Interviewer: How does a nanobody grip a patch that mixes greasy side chains with exposed backbone needing hydrogen-bond partners? The target is a DUF4440 domain-containing protein from Lactiplantibacillus.

The target sequence: MTNKDVLALYRTYNQAMAARDVVTLNHLLTPSFTLTHMTGYQQSRAEWLSQIKDGTMGYQASKEHHVTIDQIDTAHWHLVGQNLVTASVYGGAVQDWPLTSEMQLAVVNGQLQILTAVVTTY

The starting nanobody: QVQLQESGGGLVQAGGSLRLSCAASGTIYNIIVMGWYRQAPGKERELVAGIDFFGRADYADSVKGRFTISRDNAKNTVYLQMNSLKPEDTAVYYCAVGTSLRGPGTYDYDYWGQGTQVTVSS

Predicted structure:
């Protein structure tokens, strides 16, 4: 696994999120995955994917601006991605959100997966 | 620029209820947090309740269990349901909104309403 593999996974993650493809997202995320929103609200994998499916987290598009990848060891990576995300969130109007996603990634049972995502604005 | 309009204040007997509303208008992108502050004569302005875009609420200890904050993201409106009112709740209540965070879980309020008087008689 290389930084190229990690970048490809990050791009698949954003494409799946924008397409509301929860089946693909489920395979990219560890069972204990959490996403922490900019306000400190933390969602489990199940809660986040359920809200994508029902449109509460109503993602529509994601445009990549910048990505930094650091390999921590042979099986662990830290990624910071900046994407402009178009979404309707919790019944709000569709807006463009300039989001920084800070991710921990690992190889688990031979598969690269996302352990955590912490989201802020840029 | 964000414009805030409070309503729902007034005079009520102790033990009674009031519901405050505050609608935000203007340039309303990225209203991340909405909240209510109050100021009694001779006292510092204090946070009563805050709510983030995901519906997570936080309360001052003095109102916990009696007040409920909520928001409608489609209407950019925040509400404060005030039950079991006490004379100590008498104050000017200010709506506030924030478009940025100072850090994880830390709210900054950038725009303020003009306030609505709540008077609780004994």

Designer: It has to balance nonpolar fit with polar pairing. Every structure and effect on binding here is computed rather than measured. Numbering runs sequentially along each chain, not by an antibody scheme, and each variant is built on and compared with the baseline, the best design so far.

Interviewer: What does Ile32→Leu/Tyr107→Leu do to the binder?

Designer: It ranks far worse. Originally, Ile32 in CDR1 rests against target Met38, and Tyr107 in CDR3 grazes target Thr39. The variant cannot be placed reliably, so the cause is unclear.

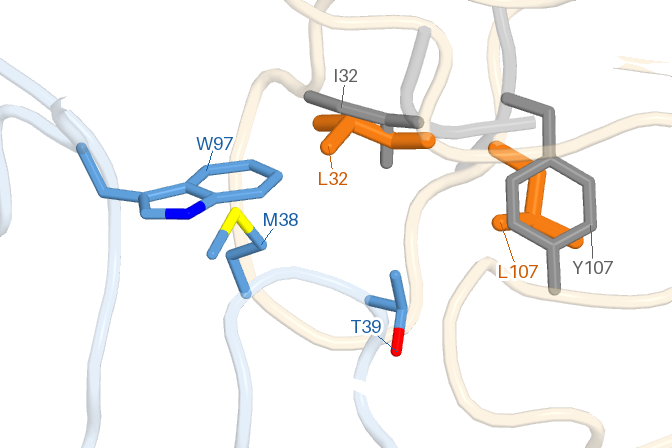
Ile32→Leu/Tyr107→Leu, with old side chains gray, new ones orange, and target Met38, Thr39 and Trp97 blue. Throughout, dashed lines are the polar contacts of just the one model drawn; some don't hold up in repeat predictions, and the text doesn't count them.

Interviewer: And Tyr29→Phe/Ser100→Asn/Gly103→Arg?

Designer: A predicted gain, and the new baseline. Position 29 gives up its contact with target Gln95, but two previously idle CDR3 positions engage: Asn100 hydrogen-bonds to target Thr121, and Arg103 brushes target Met38. Binder Pro104 also meets target Thr120, and binder Gly105 pairs backbones with Met38. CDR3 seems better seated, though no mutation is isolated.

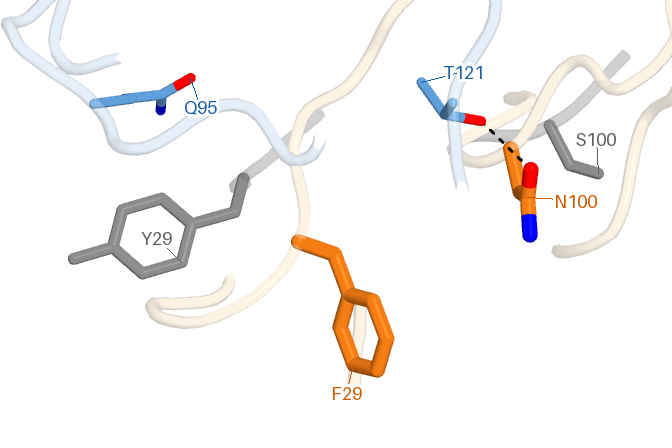
Tyr29→Phe/Ser100→Asn beside target Gln95 and Thr121.

Interviewer: What about Asp52→Gln/Arg56→Gln, in CDR2?

Designer: Predicted affinity is much lower. In the baseline, Asp52 hydrogen-bonds to target Thr39 and Arg56 lies against target Tyr41. No dependable complex emerges with the glutamines. A short carboxylate may suit threonine better than a longer, neutral amide.

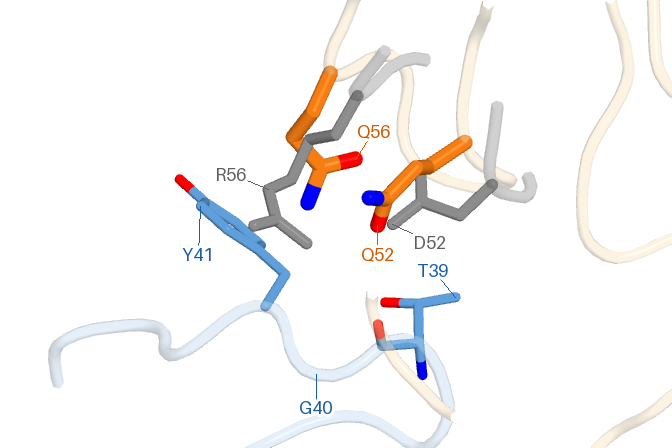
Asp52→Gln/Arg56→Gln with target Thr39, Gly40 and Tyr41.

Interviewer: How does Asn30→Asp/Phe54→Pro/Gly105→Val fare?

Designer: A large predicted loss, with no trustworthy geometry. Binder Asn30 normally bonds to the backbone of target Asp96, while Phe54 in CDR2 nestles among target His37, Tyr41, Met57 and Tyr90. Proline probably cannot fill that space, and valine might disturb Gly105's backbone pairing.

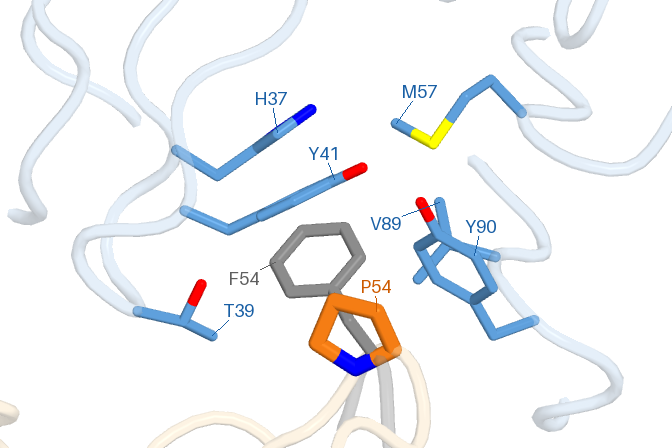
Phe54→Pro among target His37, Tyr41, Met57 and Tyr90.

Interviewer: And Phe53→Leu/Asp108→Glu?

Designer: It ranks far better, and both mutations carry forward. Leu53 in CDR2 touches target Val89 and Trp97, as phenylalanine does, while CDR3 position 108 makes no lasting contact either way. Binder Phe54 gains target Met38, and binder Tyr107 settles onto target Thr39. The smaller leucine may let its neighbours approach, but the contacts don't fully explain the gain.

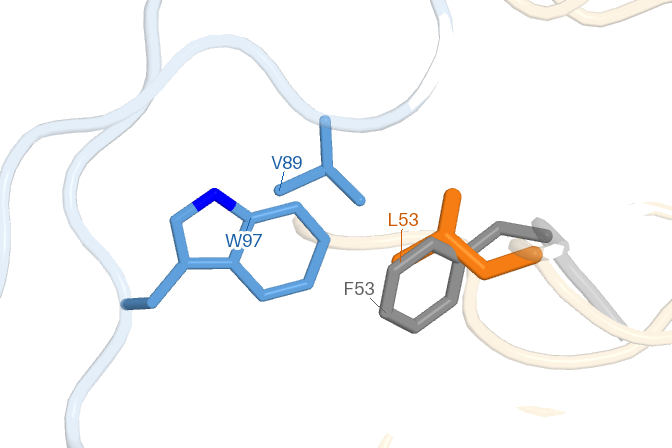
Phe53→Leu beside target Val89 and Trp97.

Interviewer: What happens with Asn30→Tyr/Arg103→Thr/Gly105→Pro?

Designer: Predicted affinity is about unchanged, so the baseline stays. Tyr30 keeps the bond to target Asp96, and Thr103 sits more firmly against target Thr120. Proline, which has no backbone NH, loses the pairing with target Met38, and binder Asn100's bond goes too. Gains and losses may cancel.

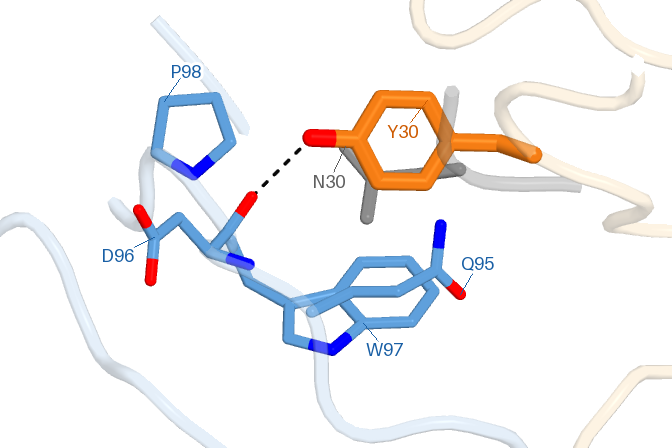
Asn30→Tyr with target Gln95, Asp96, Trp97 and Pro98.

Interviewer: And Asn30→Tyr/Tyr107→Ala?

Designer: That ranks worse. Tyr30 touches target Trp97 and Pro98 without asparagine's hydrogen bonds, Ala107 falls short of target Thr39, and binder Leu101 loses its packing. Since Tyr30 is tolerated in the previous combination, I suspect the missing ring at 107.

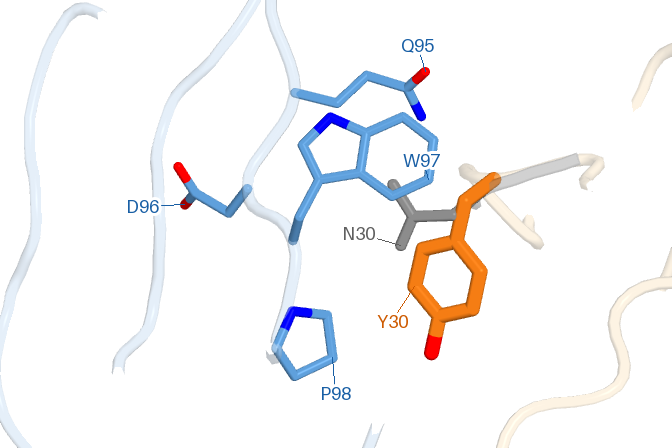
Asn30→Tyr alongside target Gln95 through Pro98.

Interviewer: What of Asn30→Val/Tyr107→Asp?

Designer: It is predicted to impair binding. Val30 still touches target Trp97, but its side chain cannot hydrogen-bond. Asp107 leaves target Thr39, and binder Asn100 and Pro104 lose their contacts, suggesting a looser CDR3.

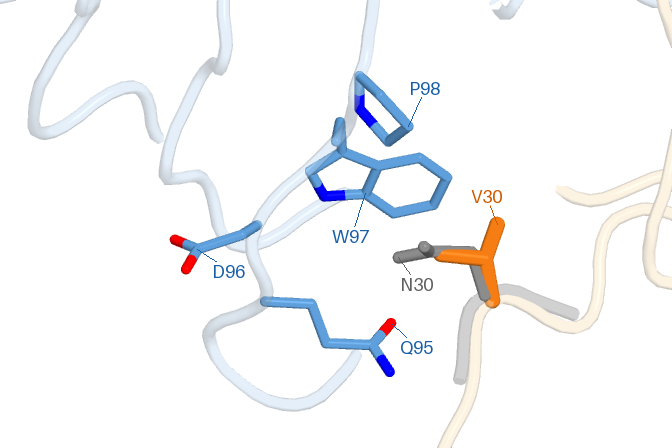
Asn30→Val near target Gln95, Asp96 and Trp97.

Interviewer: And Asp52→His/Leu101→Gly?

Designer: It ranks far worse. In the baseline, Leu101 in CDR3 covers target Met38 and Thr39 and bonds through its backbone to target Thr121. The variant docks differently, with His52 bonding to target Thr24 instead of Thr39, and Gly101 to target Asp21. The original arrangement probably depends on one or both replaced residues.

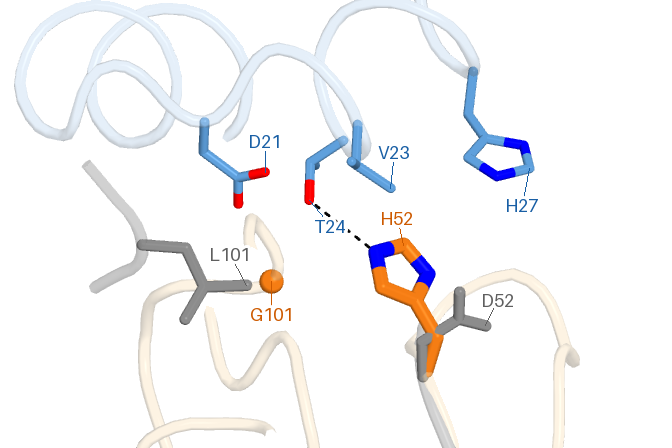
Asp52→His/Leu101→Gly near target Asp21 and Thr24, with the old binder laid onto the new pose.

Interviewer: How about Phe54→Leu/Tyr107→His?

Designer: Predicted affinity falls sharply. Leu54 touches target Thr39, Tyr41 and Tyr90 but misses His37, Met38, Met57 and Val89. His107 disengages, and binder Asp52 loses its hydrogen bond. Leucine seems too small here, though the histidine may share the blame.

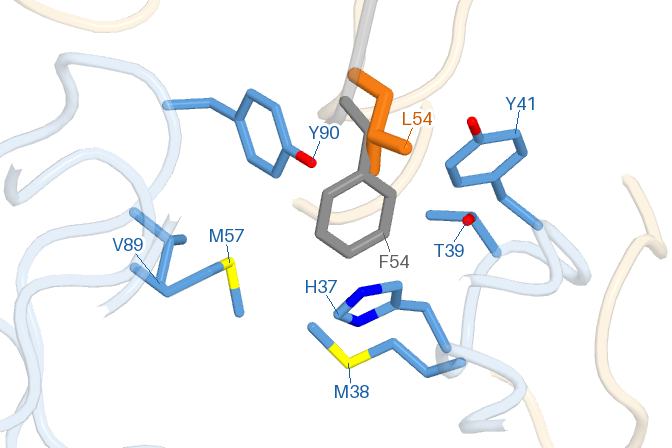
Phe54→Leu among target His37, Tyr41, Met57, Val89 and Tyr90.

Interviewer: And Asp52→Met/Pro104→Glu?

Designer: A large predicted loss, and the binder's placement is uncertain. Methionine cannot reproduce aspartate's bond to target Thr39, and glutamate would bring charge where proline lies against target Val118 and Thr120. Either could be responsible.

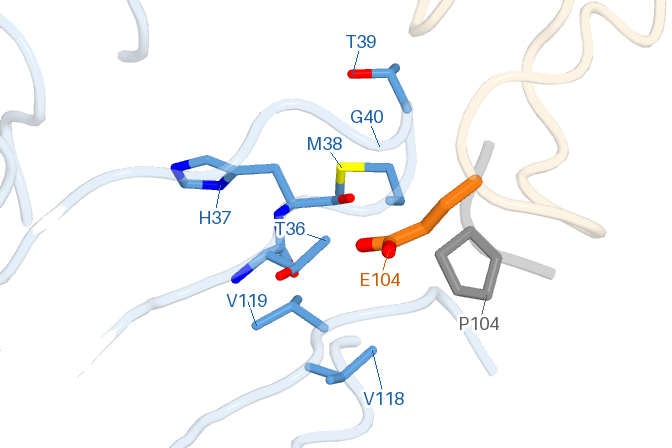
Pro104→Glu near target Met38 and Val118, with the variant laid onto the earlier design's pose.

Interviewer: What does Asn30→Asp/Leu53→Ile/Arg56→Pro do?

Designer: It is predicted to impair binding severely. Ile53 and Pro56 keep their partners, but Asp30 loses target Gln95, Asp96 and Trp97, and binder Leu101 loses its backbone bonds. Aspartate lacks asparagine's hydrogen-bond donor and may be repelled by Asp96, although the other mutations could also distort CDR2.

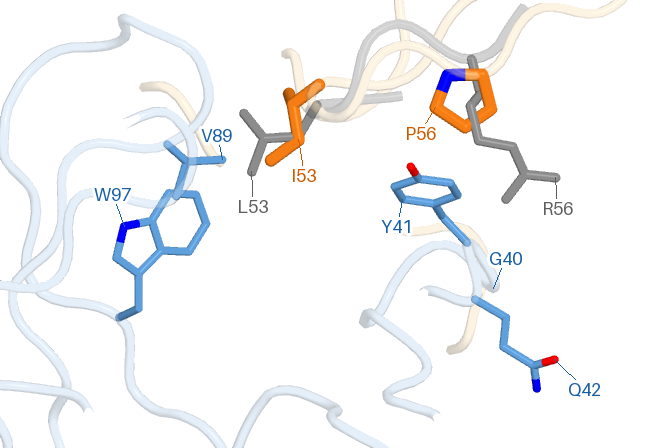
Leu53→Ile/Arg56→Pro with target Tyr41, Val89 and Trp97.

Interviewer: And Gly98→Ala/Tyr107→Trp?

Designer: Predicted affinity is higher, and this becomes the baseline. Trp107 keeps the contact with target Thr39 and adds a hydrogen bond to its backbone, plausibly through the indole NH. Position 98 has no persistent contact before or after, but alanine might help by stiffening CDR3.

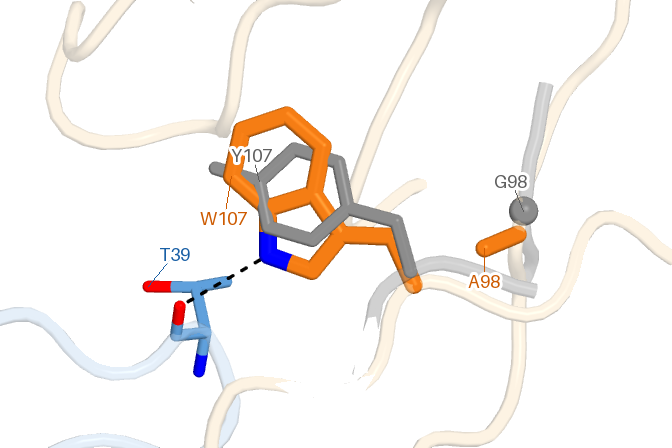
Gly98→Ala/Tyr107→Trp with target Thr39.

Interviewer: What about Ile32→Leu/Leu101→Phe?

Designer: It ranks far worse. Both positions keep their contacts, and Leu32 even adds target Trp97, yet binder Trp107 loses both its packing and its bond with target Thr39. The altered shapes may crowd it out, so a mutation's neighbours deserve as much attention as its own contacts.

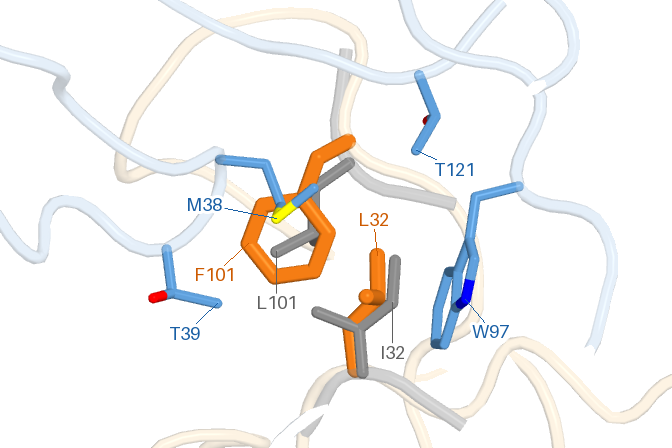
Ile32→Leu/Leu101→Phe beside target Met38, Thr39, Trp97 and Thr121.

Interviewer: And Asn100→Ser/Arg103→Phe/Trp107→Arg?

Designer: A predicted loss. The shorter Ser100 only skims target Thr121, Phe103 stays as peripheral as arginine, and Arg107 lets go of target Thr39. The lost hydrogen bonds and ring packing are the likely cost.

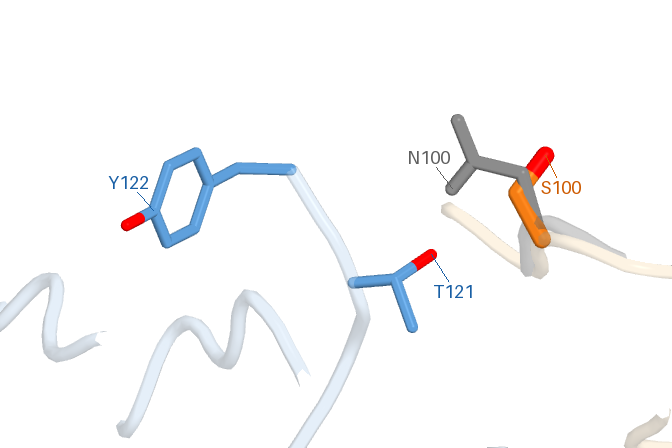
Asn100→Ser beside target Thr121 and Tyr122.

Interviewer: Which design is best overall?

Designer: The one carrying Tyr29→Phe/Phe53→Leu/Gly98→Ala/Ser100→Asn/Gly103→Arg/Tyr107→Trp/Asp108→Glu. It ranks far better than the start, with a confidently predicted interface.

Its sequence: QVQLQESGGGLVQAGGSLRLSCAASGTIFNIIVMGWYRQAPGKERELVAGIDLFGRADYADSVKGRFTISRDNAKNTVYLQMNSLKPEDTAVYYCAVATNLRRPGTWEYDYWGQGTQVTVSS

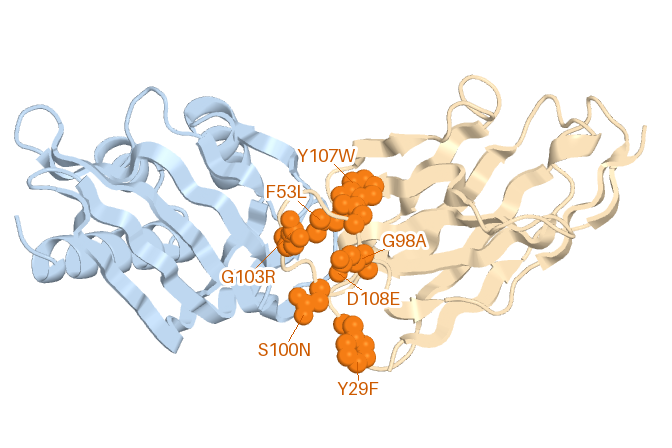
The final complex, with the target pale blue, the binder pale orange, and side chains that differ from the start as orange spheres.

Interviewer: So what does this target want from a binder?

Designer: The predictions favor closely fitted nonpolar side chains: an aromatic Phe54 among target His37, Tyr41, Met57, Val89 and Tyr90, a smaller Leu53 against target Val89 and Trp97, aliphatic Ile32 and Leu101 over target Met38, and a compact Pro104 by target Val118.

Around these, they favor hydrogen bonds from binder Asp52 and Trp107 to target Thr39, from binder Asn30 to the backbone of target Asp96, and from binder Asn100 to target Thr121, along with CDR3 backbone pairing.

They argue against replacing binder Asp52, shrinking 54, putting aspartate at 30, reshaping 32 and 101, or giving up a large aromatic ring at 107. Because the mutations come in groups, each single-position preference remains an inference.